The target is a TPM domain-containing protein from Chitinophaga.

Target sequence: MSLFSFRKKELFNEEERNRVIQAIRQAERLTSGEIRLFVENRCEYVDPMDRAREAFLSLGMDKTKQRNAVLLYIALRDHQFAILGDQGIHEKVGTDFWQREAMLLREHFSSNRIIEGIEVCVKEIGESLLHYFPYESGDANELPDDIVFGR

Starting binder sequence: MERGKDKEIDREIRVDEDEFDEEIVRLARELVRRFDEENLRKVRLRIIAPNGSLFELLIYRDDDGLFAFPIPWDFSPDSLEELEEELEEE

Co-folded model of the target and the binder:
Amino acid sequence: MSLFSFRKKELFNEEERNRVIQAIRQAERLTSGEIRLFVENRCEYVDPMDRAREAFLSLGMDKTKQRNAVLLYIALRDHQFAILGDQGIHEKVGTDFWQREAMLLREHFSSNRIIEGIEVCVKEIGESLLHYFPYESGDANELPDDIVFGR
Amino acid sequence: MERGKDKEIDREIRVDEDEFDEEIVRLARELVRRFDEENLRKVRLRIIAPNGSLFELLIYRDDDGLFAFPIPWDFSPDSLEELEEELEEE
């Protein structure tokens, strides 16, 4: 078994990864909410939603105290993404919010502006998390801050 | 219809090419609103035009309260034209 398989091919170059990591860190600085990005080339599941849910749960994102984690899942070569929101944040923002963020991402991705779309979407999700879940107590930031790469 | 049995909407609609964008706006907006107001478990909408255009919207929640919006995207023709123009020196 080889550690190389965890870094077989980088989906973003170093600059792109740093931009996304910084966007996530900035979005999380003042909120108890968590934002993660899961990126792979192709979804191996018949339903990409099953893949995204598996990632959400395996990363422990359902474990935030206020159920306010958000996952951005992207299958780059399949041209599919999913935004997953936990119950706590969804009850605050409603379905219209997720639809607007999804359409924003879709517009950027359709113009081949992948990193820019992620940055804008993460910023807007972070502003919403700050509004409804300002950092008040206890460090609940037990999730990794980094981007998670699949295949 | 009983509450548990009517918590899902699954629609596939064929429209004319000139109705495609209008139907997307109208139906997606309606079904997004209904998802929350009627506490639906799942909404799936497919809109298909004779020229092969396809729009797909899927929204659902699971028993643990996770909400999901999987969406496909297409490469924009305008982005291709902009790239081609940038590659030309004239």

Every structure and binding outcome here is a prediction drawn from a modeled interface, not a measurement.

Round 1 makes p.Phe35Tyr and p.Asp36Glu in the binder's first helix, where Phe35 packs against target Thr95 and Asp36 hydrogen-bonds to target His90 and Thr95. The variant's predicted engagement with the target fades sharply. No reliable pose emerges. An added hydroxyl or a longer acid may spoil the fit around target Thr95, but the two effects cannot be separated.

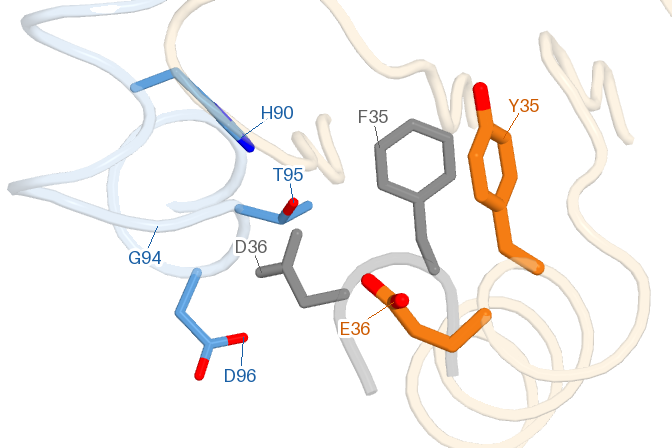
p.Phe35Tyr and p.Asp36Glu, overlaid on the earlier pose by target His90, Thr95 and Asp96, with old side chains gray, new ones orange and target residues blue. Throughout, dashed lines are the polar contacts of just the one model drawn; the text follows the consensus of the predictions, so the two can differ.

Round 2 makes p.Ile71Met in the binder's fourth strand. Ile71 pairs backbone to backbone with target Phe81 and packs on target Phe81 and Ala102. Here the takeaway is that predicted binding improves greatly, and the edit is carried forward. Met71 keeps the pairing and Phe81 packing, trading Ala102 for target Met103 and Arg106, while binder Trp73 gains target Leu76. The longer, unbranched side chain probably reaches the target helix more easily.

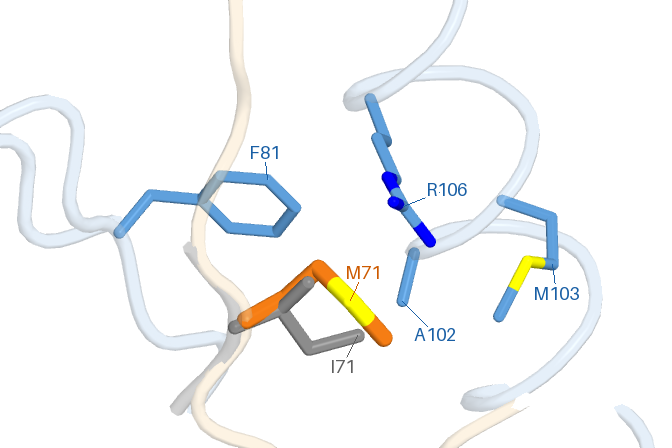
p.Ile71Met with target Phe81, Ala102, Met103 and Arg106.

Round 3 combines p.Ala68Asp and p.Asp74Glu. Binder Ala68 rests on target Met49 and Leu84, and the backbone of binder Asp74 hydrogen-bonds to target Ser110. The variant seems, in the model, to bind far less strongly than the best design so far. Its placement is uncertain. Burying a carboxylate against methionine and leucine is the likelier cost, though neither edit is tested alone.

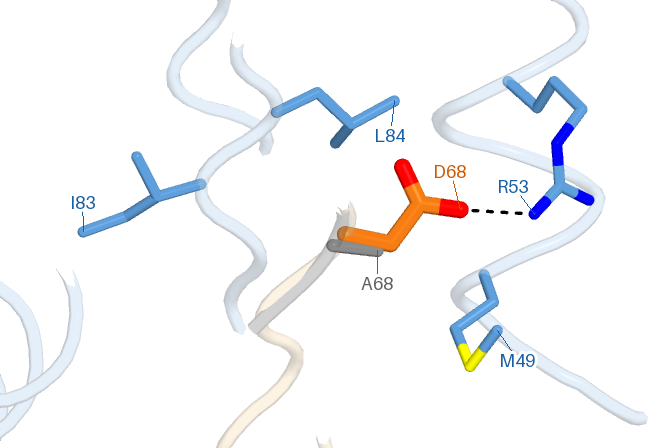
p.Ala68Asp with target Met49, Arg53, Ile83 and Leu84.

Round 4 brings p.Gly65Leu and p.Phe69Ile to the fourth strand. Binder Gly65 grazes target Gly85, Asp86 and Gln87, while binder Phe69 pairs with the backbone of target Ile83 and packs on target Trp98. Taken together, the edits are predicted to disfavor binding heavily. Without a dependable pose, either crowding at position 65 or altered packing at 69 could be responsible.

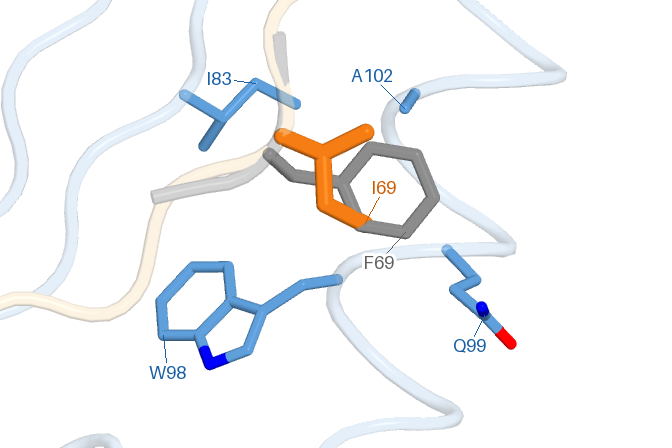
p.Phe69Ile with target Ile83, Trp98, Gln99 and Ala102.

Round 5 makes p.Phe35Asn, at a binder residue now only brushing target Thr95. Against the best design so far, predicted binding is far worse. The model cannot place the variant with confidence. So light a contact hardly explains this; the nonpolar ring may instead support the binder's own fold.

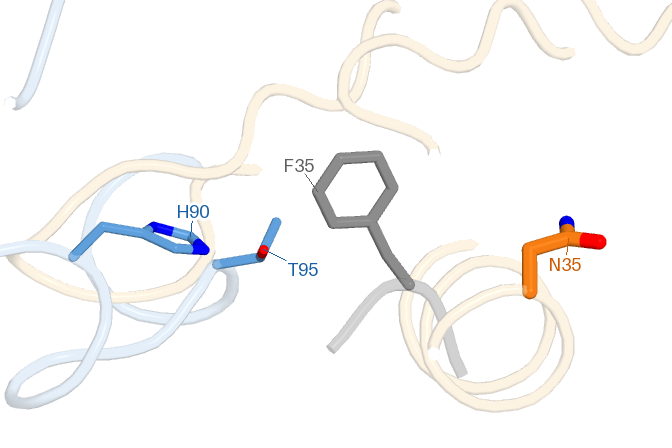
p.Phe35Asn, overlaid on the earlier pose by target His90 and Thr95.

Round 6 pairs p.Met1Tyr with p.Glu82Gly. Binder Met1 has no consistent target contact, and Glu82, in the binder's second helix, skims target Asn112. Modeled engagement with the target drops steeply. No trustworthy pose remains, and the old contacts do not explain why. Glycine may destabilize the helix, but the terminal tyrosine cannot be ruled out.

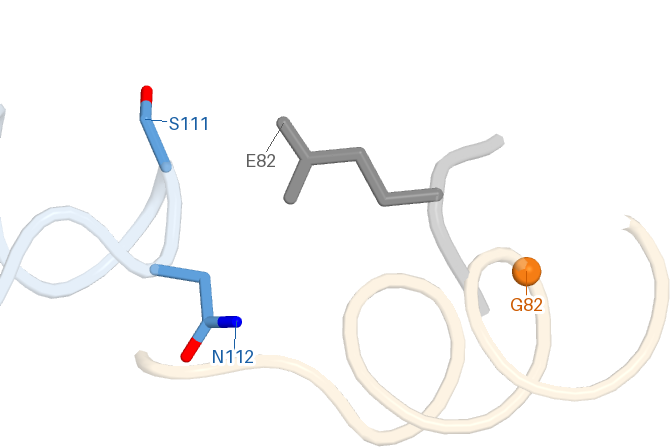
p.Glu82Gly, overlaid on the earlier pose by target Ser111 and Asn112.

Round 7 makes p.Gly65Ala, where the binder lightly meets target Gly85, Asp86 and Gln87. The takeaway is that predicted binding deteriorates badly. The pose is again unresolved. Since even a methyl group is costly, this position probably needs glycine's small size or backbone freedom, which could also account for round 4.

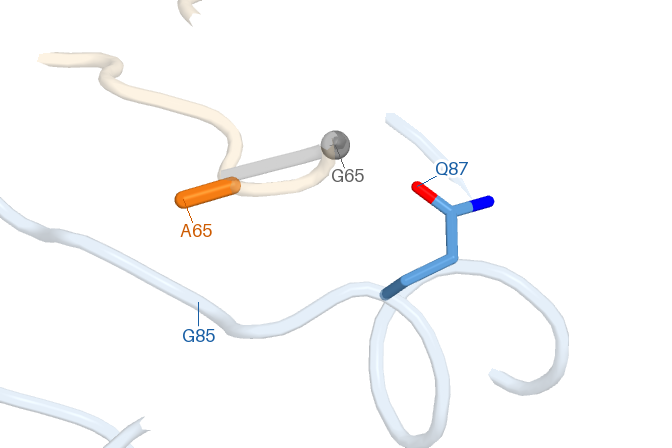
p.Gly65Ala with target Gly85 and Gln87.

Round 8 makes p.Pro70Phe and p.Ser79Asn. Binder Pro70 sits loosely by target Phe81 and Ala82, and binder Ser79 has no lasting target contact. It seems from the model that this variant binds more strongly than the best design so far, and both edits are kept. Phe70 packs on target Pro48, Gln80 and Ala82, while Asn79 stays clear. The backbone of binder Pro72 gains a hydrogen bond to target Arg106, although binder Asp36, Trp73 and Asp74 lose bonds to target His90, Phe109 and Ser110, respectively. Removing proline from a pairing strand plausibly helps, but that edit is not isolated.

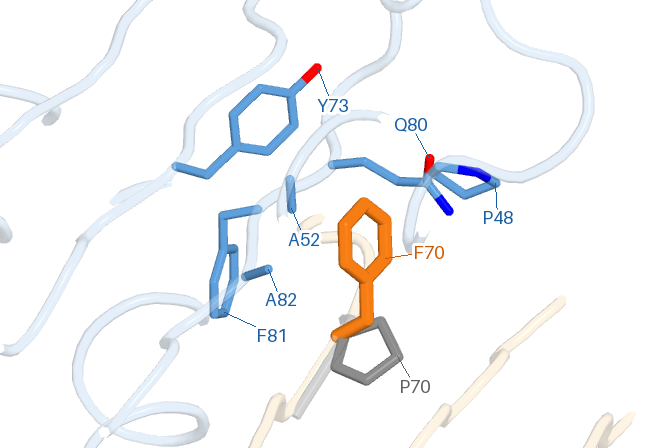
p.Pro70Phe with target Pro48, Gln80, Phe81 and Ala82.

Round 9 tries p.Val32Leu and p.Phe70Gln. In the first helix, binder Val32 touches target Thr95 and Gln99; binder Phe70 covers target Pro48, Gln80 and Ala82. As a pair, the edits appear neutral for predicted binding and are not kept. Leu32 retains its partners. Gln70 still packs on target Pro48 and Ala82 and hydrogen-bonds to target Gln80 and the Met49 backbone, suggesting that polar contacts can substitute for the ring.

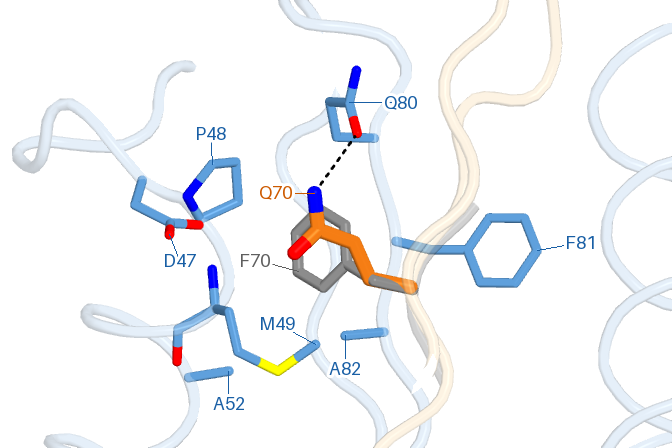
p.Phe70Gln with target Pro48, Met49, Gln80 and Ala82.

Round 10 makes p.Asp64Val and p.Phe67Leu. The backbone of binder loop residue Asp64 bonds to target Arg67. Binder Phe67 pairs with target Gly85 and packs on target His90, Thr95 and Trp98. Predicted binding is equivalent to the best design so far, which stands. The backbone bonds survive, and Leu67 loses only target Thr95, so a smaller hydrophobic side chain apparently suffices.

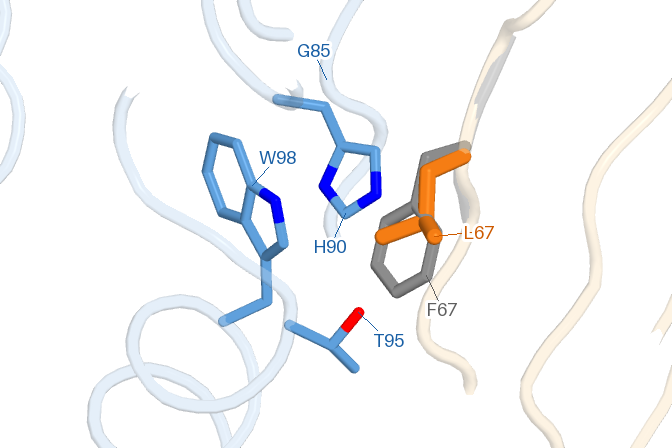
p.Phe67Leu with target Gly85, His90, Thr95 and Trp98.

Round 11 makes p.Phe69Val and p.Phe70Val. Binder Phe69 pairs with target Ile83 and now packs on target Trp98, Gln99 and Ala102; binder Phe70 lies on target Pro48, Gln80 and Ala82. The variant's predicted engagement intensifies, and both valines are carried forward. Val69 keeps the pairing and packs on target Ile83, Trp98 and Ala102, while Val70 meets target Pro48 and Met49. Binder Trp73 gains hydrogen bonds to target His79 and Phe109, plus packing on target Ile114. Compact, strand-favoring valines may seat the strand better, which makes the similar Ile69 a less likely culprit in round 4.

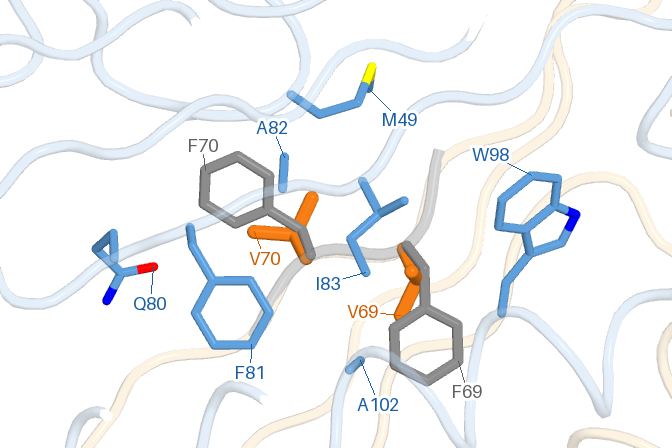
p.Phe69Val and p.Phe70Val with target Met49, Ala82, Ile83, Trp98 and Ala102.

Round 12 combines p.Ile24Leu and p.Val70Phe. Ile24, in the binder's first helix, touches target Met103, and binder Val70 touches target Pro48 and Met49. The takeaway is that predicted binding holds steady, so neither is adopted. Leu24 keeps its contact and Phe70 adds target Gln80, while the binder's second helix loses contacts with target Arg42 and Arg77. This hints that Val69 matters more in round 11, though the Leu24 edit clouds the comparison.

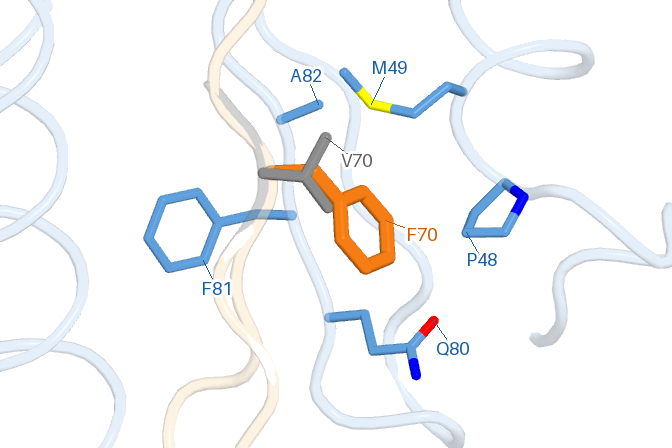
p.Val70Phe with target Pro48, Met49, Gln80 and Ala82.

Round 13 makes p.Asp64Ser. Binder Asp64 now forms a salt bridge with target Arg53 alongside its backbone bond to target Arg67. The variant seems, by prediction, to bind about as strongly as the best design so far, and is set aside. Ser64 keeps only the backbone bond, and binder Glu86 and Glu89 lose salt bridges to target Arg42 and Arg77. Binder Asp62 also pairs with target Arg53, perhaps making the charge at 64 redundant.

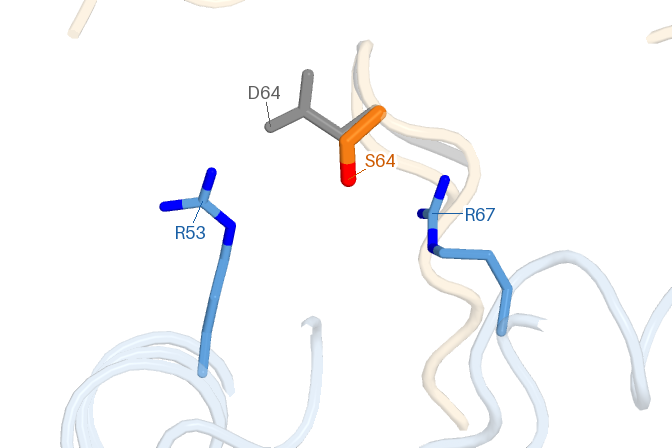
p.Asp64Ser with target Arg53 and Arg67.

Round 14 joins p.Asp64Ser, at that same contact with target Arg53 and Arg67, to p.Pro77Tyr, at a binder loop position with no regular target partner. Together they appear neutral for modeled binding and are left behind. Ser64 behaves as before and Tyr77 finds no partner, so the ring probably adds little. Binder Trp73 loses a hydrogen bond to target His79 and its packing on target Ile114, at no evident cost.

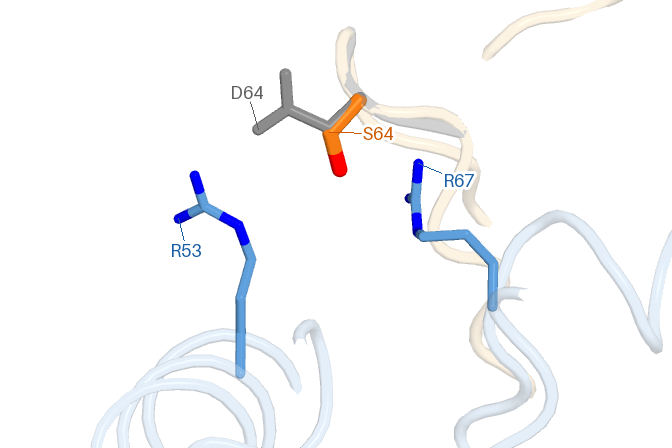
p.Asp64Ser with target Arg53 and Arg67.

Round 15 makes p.Asp21Glu, at a first-helix binder position without steady target contact. Predicted binding is level with the best design so far, which stays. The longer Glu21 reaches target Arg106 to form a salt bridge, while the second helix's bridges to target Arg42 and Arg77 lapse. These changes may cancel, or such charge pairs may simply contribute little.

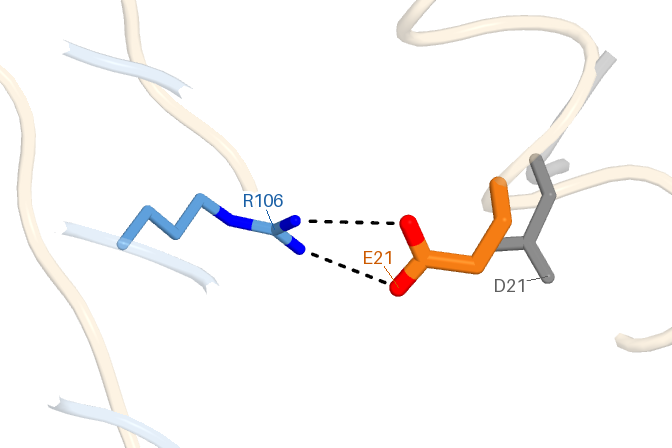
p.Asp21Glu with target Arg106.

Round 16 makes p.Val25Glu and p.Ser76Gln. Val25, in the binder's first helix, makes no persistent target contact, and binder loop residue Ser76 grazes target Ser110 and Asn112. Predicted engagement weakens drastically. The pose shifts, with Glu25 against target Phe4 and Gln76 out of contact. Binder Ile59 leaves target Thr95, binder Asp62 loses target Arg53, and binder Trp73 loses a backbone bond to target His79. A charge at 25 may disturb the binder's own packing, though either edit could be responsible.

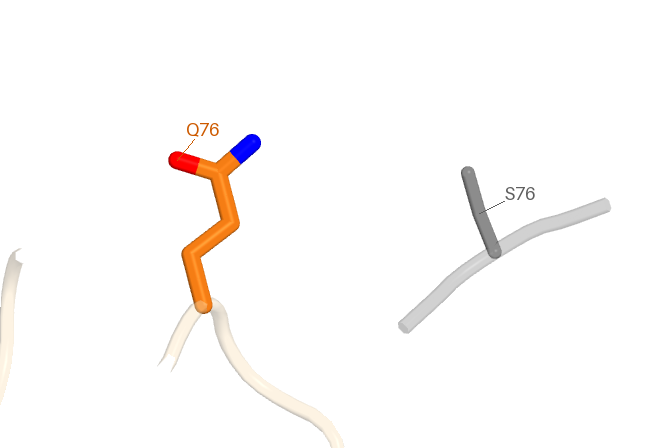
p.Ser76Gln, with the old binder laid onto the new pose and no target residue near enough to draw.

Round 17 makes p.Glu82Asn, where the binder's second helix now packs on target Arg77. The takeaway is that predicted binding is essentially unchanged, and the edit is not retained. Asn82 has no steady target contact, so the glutamate's packing looks dispensable. Losing that charge is therefore an unlikely explanation for round 6.

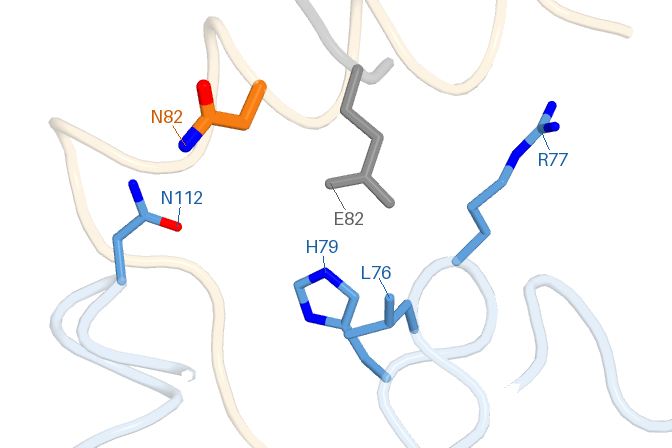
p.Glu82Asn with target Leu76, Arg77, His79 and Asn112.

The best design overall comes from round 11 and carries p.Phe69Val, p.Pro70Val, p.Ile71Met and p.Ser79Asn. It is predicted to bind far better than the start, with a confidently modeled interface.

Final binder sequence: MERGKDKEIDREIRVDEDEFDEEIVRLARELVRRFDEENLRKVRLRIIAPNGSLFELLIYRDDDGLFAVVMPWDFSPDNLEELEEELEEE

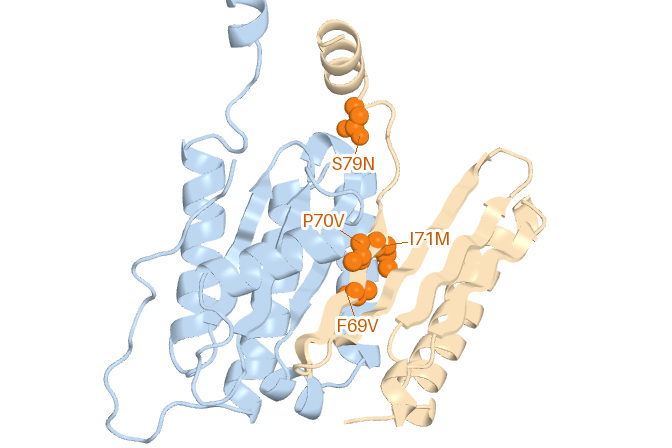
The final complex, with the target pale blue, the binder pale orange and side chains that differ from the start as orange spheres.

For this target, the predictions favor a binder strand that pairs along target His79, Phe81, Ile83 and Gly85. On the binder, they favor phenylalanine or leucine at 67 against target His90 and Trp98, alanine at 68 over target Met49 and Leu84, and compact valine at 69. Methionine at 71, reaching target Met103 and Arg106, is the clearest single gain. Position 70 accepts valine, phenylalanine or glutamine. Binder Leu66 and Trp73, never edited, anchor the strand's ends, with the tryptophan packed among target Leu76, Phe81, Phe109 and neighbors. Salt bridges at the rim appear optional.

The predictions favor keeping binder Gly65 and Phe35, despite their light contacts. With less certainty, because these come from paired edits, they argue against binder variants with an acid at 25 or 68, proline at 70 or glycine at 82.